Student: The target is the ribonuclease P protein component from Bacteroidota.

Target sequence: MATFRKHEILRGKRSVSRLFENGKTVSRHPLKLVWVSCDGQGHLSPARVLISVPRKTFRKAHDRNLIKRRIREAYRQLKTSFYEELEKHTLCIDIGLIYTGKEIATYHEISQQIDKLLAMVVRHAEKGT

Starting nanobody, numbered sequentially: EVQLVESGGGLVQAGGSLRLSCAASGFTVRTNDTTWYRQAPGKEREWVAAIYSDGDKDYADSVKGRFTISRDNSKNTVYLQMNSLKPEDTAVYYCNVKILKGIDDFDDYWGQGTQVTVSS

Folding the sequences together gives this model.
């Protein structure tokens, strides 16, 4: 089973600001993905991820945590294949997975859309290199 | 100011066709995803189709093969071509865009909707 380490998590005010100020977006309901290229220096993985569930949409922490767990678990299962594709093309990216749905989607729905979003990002990033 | 204006709805016989338009202002359809939803009386709003920034498209299973989403970047407009219409396609059709404002925030823009009525 895939792990999810600290070096795979995007954090820090500067890196997060860069993502949202300069990033490109793709979306598949109920998720939006924002992404930006990075230089890869000192990075232990070809991608770093931020997961966000807006408080504006879900006031209860329990609901936000449930959605975050589903997104995190889906990413954890899909990231090995994603990393292989990024490394194949010598790509380094930072990504944000933002939940934009009004209802709590099932794990299956979330997993399907993340799979499609990651494939879209590889294709877009490959063309922009 | 972001605005979305749907048009092209109307009354049509089953088996007929309609083309809906979503004219956008205040943002660029080429660099943003645009989504069509529909809402039938007494039902929840249903996702129908999306066109993505790279030109890829996706459709609900109930409309695959009958509906085609497209865009004209010069007119900043997204279209939904609806063929082989059925009475169950009767709904108000909305276009939607979600524009990111930051890490934990987005603006959710909807058009006013356009009525599609399919008679048997």
């Amino acid at each position: 089973m895939a792990t999810f380490r600290k070096h795979e998590i995007l954090r820090g005010k500067r890196s997060v600001s860069r993502l949202f100020e300069n990033g490109k977006t793709v979306s598949r309901h109920p998720l939006k993905l924002v992404w930006v290229s990075c230089d890869g220096q000192g990075h232990l993985s070809p991608a770093r991820v931020l997961i966000s569930v807006p408080r504006k949409t879900f006031r209860k922490a329990h609901d936000r945590n449930l959605i975050k767990r589903r997104i995190r678990e889906a990413y954890r299962q899909l990231k090995t294949s994603f990393y292989e594709e990024l490394e194949k093309h010598t790509l380094c990216i930072d990504i944000g997975l933002i939940y934009t749905g009004k209802e709590i989607a099932t794990y299956h729905e979330i997993s399907q859309q993340i799979d499609k979003l990651l494939a879209m990002v590889v294709r877009h990033a490959e063309k922009g290199t | 100011e972001v605005q979305l204006v749907e048009s092209g709805g109307g009354l049509v016989q089953a088996g007929g066709s309609l083309r809906l338009s979503c004219a956008a202002s205040g943002f660029t359809v080429r660099t943003n995803d645009t989504t069509w939803y529909r809402q039938a009386p007494g039902k929840e709003r249903e996702w129908v189709a999306a066109i993505y920034s790279d030109g890829d498209k996706d459709y609900a299973d109930s409309v695959k093969g009958r509906f085609t989403i497209s865009r004209d970047n010069s007119k900043n407009t997204v279209y939904l071509q609806m063929n082989s219409l059925k009475p169950e396609d009767t709904a108000v059709y909305y276009c939607n865009v979600k524009i990111l404002k930051g890490i934990d925030d987005f603006d959710d823009y909807w058009g006013q909707g356009t009525q599609v009525t399919v008679s048997s």

Tutor: Every structure and effect described here is computed by modelling the complex, rather than measured.

Student: What happens with D33→Y, Y52→F and D58→E in the nanobody?

Tutor: This candidate is expected to reduce affinity greatly. In the starting design, D33 in CDR1 hydrogen-bonds to target S27 and forms a salt bridge with target K32. In CDR2, Y52 rests against target R28, while D58 pairs with that arginine's charge. The variant has no reliable pose, so its new contacts are unknown. Losing the charge at 33 is a plausible cause, but any of the substitutions could contribute.

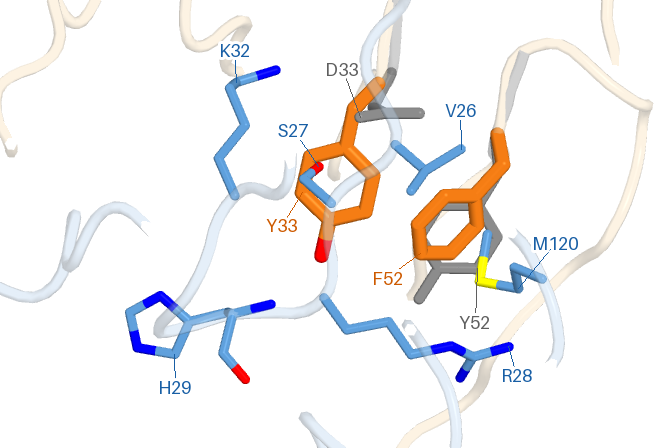
D33→Y and Y52→F overlaid on the earlier pose near target S27, R28 and K32, with old side chains gray, new ones orange and target residues blue. Throughout, dashed lines are the polar contacts of just the one model drawn; the text counts only contacts that most of the models share.

Student: What about D33→L, D56→H and D105→L?

Tutor: Again, a large reduction in affinity is expected, and the model cannot place the nanobody confidently. D56 in CDR2 has no stable contact to lose, but D105 in CDR3 pairs with target K56. Leucine can replace neither that salt bridge nor the one D33 makes, which may explain the result.

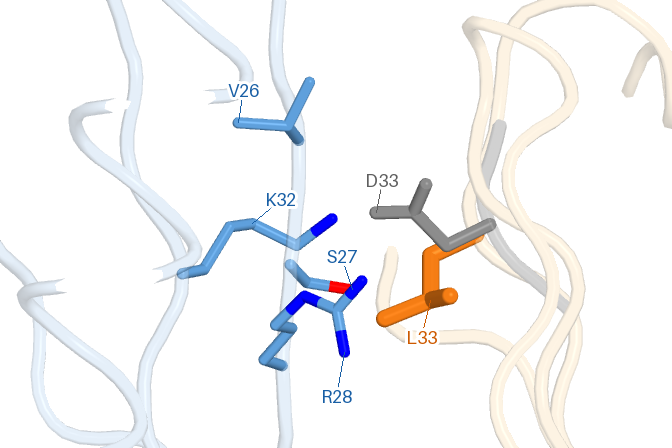
D33→L overlaid on the earlier pose beside target S27 and K32.

Student: And D33→M with F106→Y?

Tutor: The pair is expected to reduce affinity sharply, with no dependable pose. F106 in CDR3 lies against target P54 and T100 and makes a backbone hydrogen bond with target K56. Tyrosine adds a hydroxyl there, while methionine removes the charge at 33. Their effects cannot be separated.

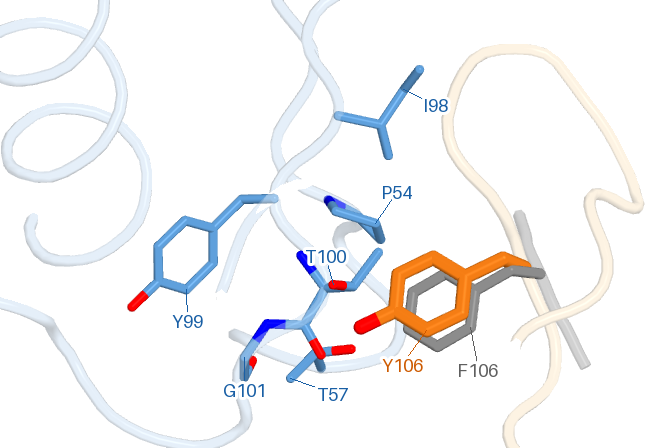
F106→Y overlaid on the earlier pose near target P54 and T100.

Student: What does F106→M do alone?

Tutor: It too is expected to reduce affinity greatly, leaving the pose uncertain. In this background, a flexible chain seems a poor replacement for the flat ring against target P54 and T100. The starting sequence remains the best design so far.

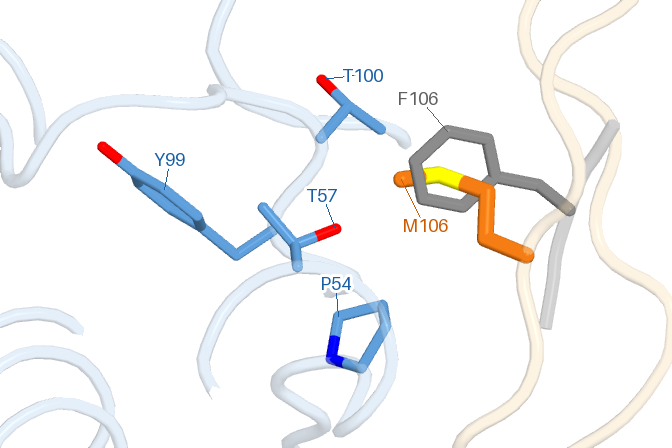
F106→M near target P54, T57 and T100.

Student: How does S53→R fare?

Tutor: A large enhancement in affinity is expected. This CDR2 serine only grazes target T25 and V26, whereas the longer arginine hydrogen-bonds to the backbone of T25, probably securing the loop against that strand.

Other contacts shift too. Nanobody Y52 gains a hydrogen bond to the backbone of target H29, and framework residues Y37 and W110 settle against target K102. Some are lost, including the salt bridge from nanobody D108 to that lysine, so the gain may reflect a wider adjustment. R53 is carried forward.

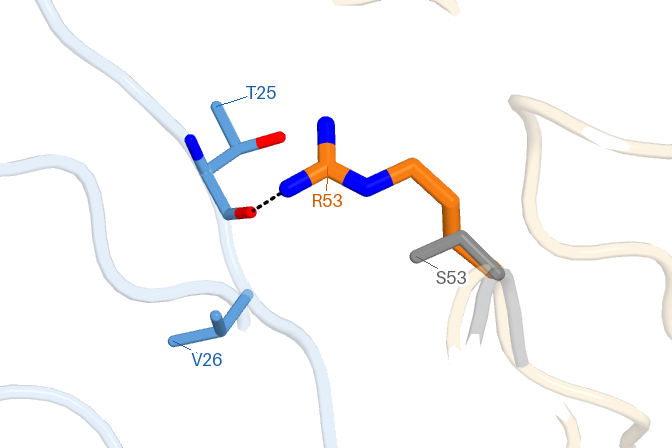
S53→R beside target T25 and V26, with the old binder overlaid on the new pose.

Student: What comes of adding D56→G, L100→M and F106→M?

Tutor: Together they are expected to enhance affinity, and this becomes the best design so far. D56, which by now pairs with target R28, gives way to a glycine that hardly reaches it. At CDR3 position 100, methionine keeps leucine's hydrophobic contact with target F20 and trades target I98 for V34. M106 makes only light contact where the ring was packed.

Elsewhere, nanobody Y52 meets target H29, I103 reaches target L19, and D107 gains a salt bridge with target K56. These gains may outweigh the losses, but no single substitution can take the credit. Notice that M106, damaging alone in the starting design, is accommodated in this company.

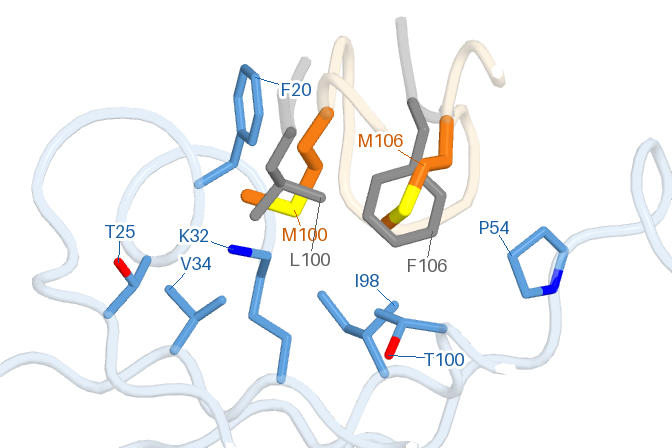
L100→M and F106→M among target F20, V34, P54, I98 and T100.

Student: What is the effect of D54→G?

Tutor: Affinity is expected to be much reduced, and no convincing pose emerges. D54 in CDR2 forms a salt bridge with target R28. With D56 already gone, that arginine may depend on D54 as its partner. Glycine could also loosen the loop.

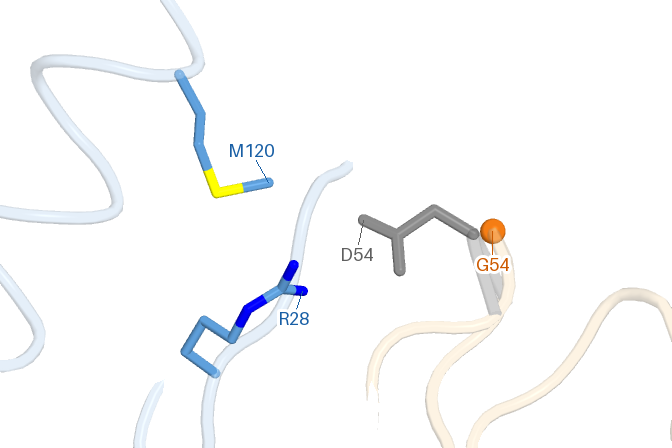
D54→G overlaid on the earlier pose near target R28 and M120.

Student: And K98→R with K101→L, in CDR3?

Tutor: This candidate is expected to reduce affinity considerably. Like the lysine, R98 lies against target T100 and hydrogen-bonds to its backbone. It adds a hydrogen bond to target T57, but also brings its positive charge close to target K102. L101 skims target F20, as the lysine does, and also target K56. Repulsion might outweigh the added bond, though the leucine cannot be cleared.

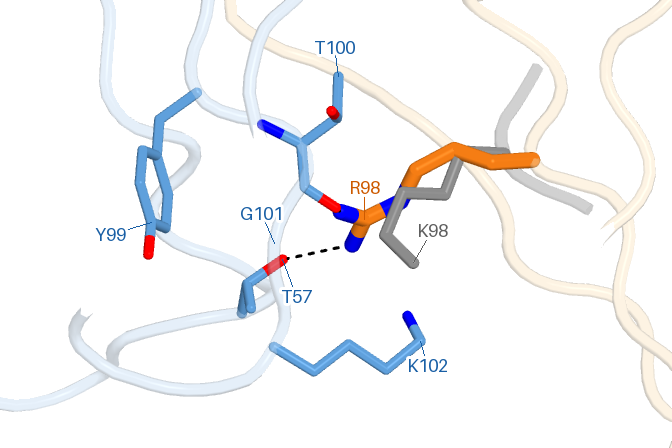
K98→R near target T57, T100 and K102.

Student: What about K101→R by itself?

Tutor: Expected affinity is essentially unchanged. Either side chain is positive and only brushes target F20, so the interface sees little difference. K101 stays.

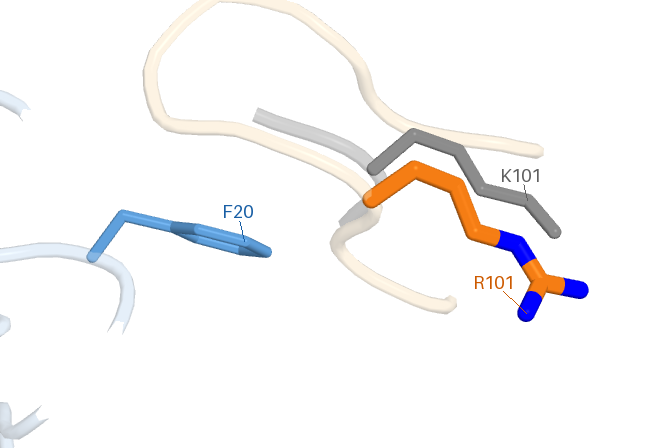
K101→R beside target F20.

Student: How do N32→Y, M100→L and M106→I compare?

Tutor: They are expected to leave affinity about the same. CDR1 position 32 has no lasting contact with either residue. L100 keeps target F20 and exchanges V34 for K32 and I98, while I106 packs against target P54. Nanobody I103, however, loses target L19. These hydrophobic exchanges may roughly cancel, and none is kept.

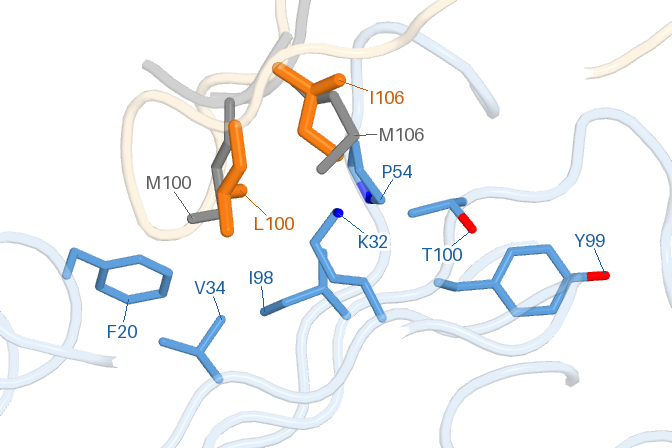
M100→L and M106→I among target F20, K32, V34, P54 and I98.

Student: What does K57→T do?

Tutor: No real change in affinity is expected. Neither lysine nor threonine at this CDR2 position engages the target consistently, and K57 is retained.

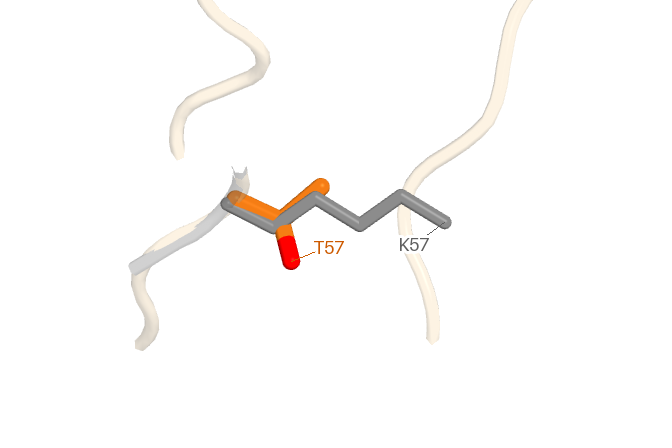
K57→T, with no target residue close enough to be drawn.

Student: And D33→P with D105→R?

Tutor: A steep reduction in affinity is expected, with no trustworthy pose. Proline cannot reproduce the aspartate's bonds to target S27 and K32, and it constrains the backbone. Arginine puts a positive charge where D105 pairs with target K56. Either could be responsible.

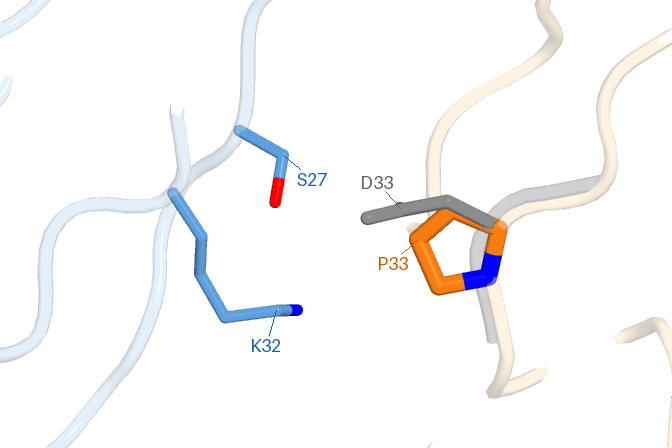
D33→P overlaid on the earlier pose beside target S27 and K32.

Student: What happens with D104→N?

Tutor: Affinity is expected to hold steady. Both side chains hydrogen-bond from CDR3 to target S52, suggesting that a polar group is enough here and the charge is dispensable. The design keeps D104.

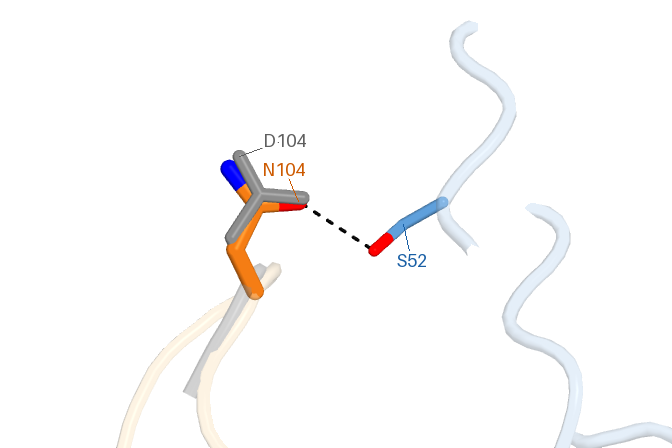
D104→N beside target S52.

Student: What about T34→M and K98→H?

Tutor: The combination is expected to enhance affinity, making it the best design so far. CDR1 position 34 has no persistent target contact before or after. H98 gives up the lysine's hydrogen bond to the backbone of target T100, but still packs against that residue and now against target K32 as well.

Nanobody M100 adds contacts with target K32 and I98, and framework W47 gains a backbone hydrogen bond with target E103, although nanobody I103 loses target F20. A mostly neutral histidine may suit these lysine-rich surroundings, but M34 could also help indirectly.

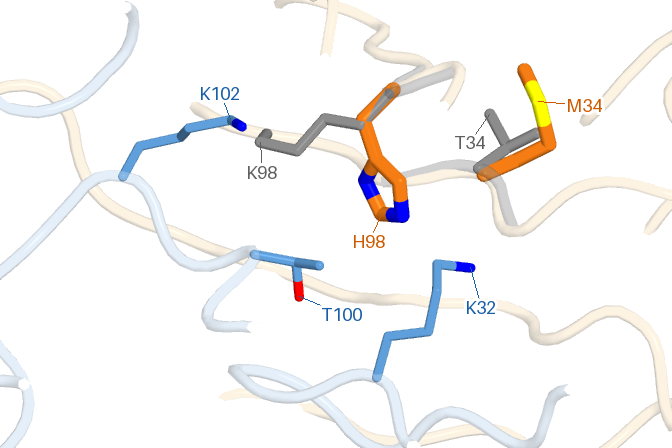
K98→H and T34→M, shown with target K32, T100 and K102.

Student: And G102→S with D107→F?

Tutor: These CDR3 substitutions are expected to reduce affinity markedly, and the pose is unresolved. G102 only just meets target F20, but may permit a backbone turn that serine resists. Phenylalanine removes the salt bridge from D107 to target K56. Neither explanation is isolated, and both original residues stay.

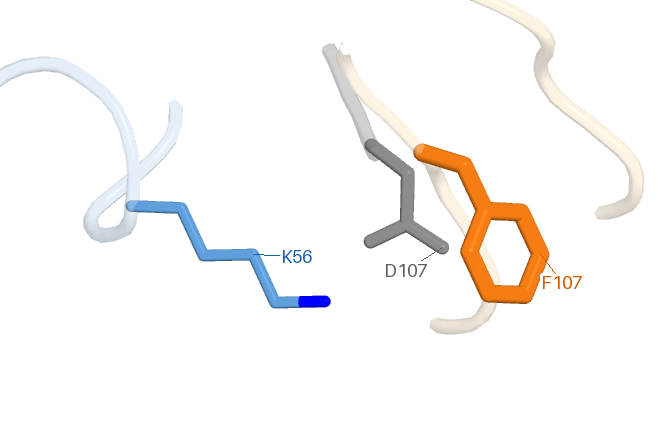
D107→F overlaid on the earlier pose beside target K56.

Student: Which design comes out best overall?

Tutor: The one carrying T34→M, S53→R, D56→G, K98→H, L100→M and F106→M. It has a confidently modelled interface and is expected to enhance affinity greatly over the start.

Its sequence is: EVQLVESGGGLVQAGGSLRLSCAASGFTVRTNDMTWYRQAPGKEREWVAAIYRDGGKDYADSVKGRFTISRDNSKNTVYLQMNSLKPEDTAVYYCNVHIMKGIDDMDDYWGQGTQVTVSS

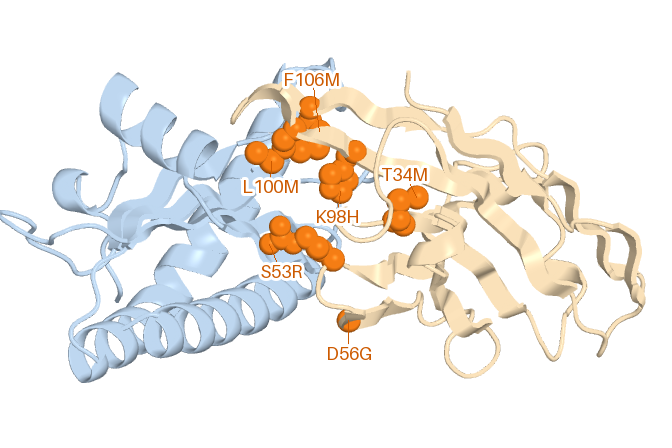
The final complex, with the target pale blue, the nanobody pale orange and side chains that differ from the start as orange spheres.

Student: So what does this target want from a binder?

Tutor: The predictions favor acidic partners for its positive residues: nanobody D33 for target K32, D54 for R28, and D105 and D107 for K56. Nanobody D108 likewise pairs with target K102, against which Y37 and W110 lie. Arginine at 53, reaching target T25, is the clearest individual gain, and nearby Y52 covers target S27, R28 and H29.

In CDR3, they favor hydrophobic side chains at 100 and 103 for the patch of target V16, L19, F20, V34, L50 and I98. Another belongs at 106, beside target P54 and T100, though the best choice depends on the rest of the design. Position 104 takes a hydrogen-bonding group for target S52, charged or neutral.

They argue against removing the acids at 33, 54, 105 or 107, although only D54 is tested alone. They also suggest avoiding added positive charge near the target's lysines: at nanobody position 98, histidine appears in an improved candidate and arginine in a much poorer one.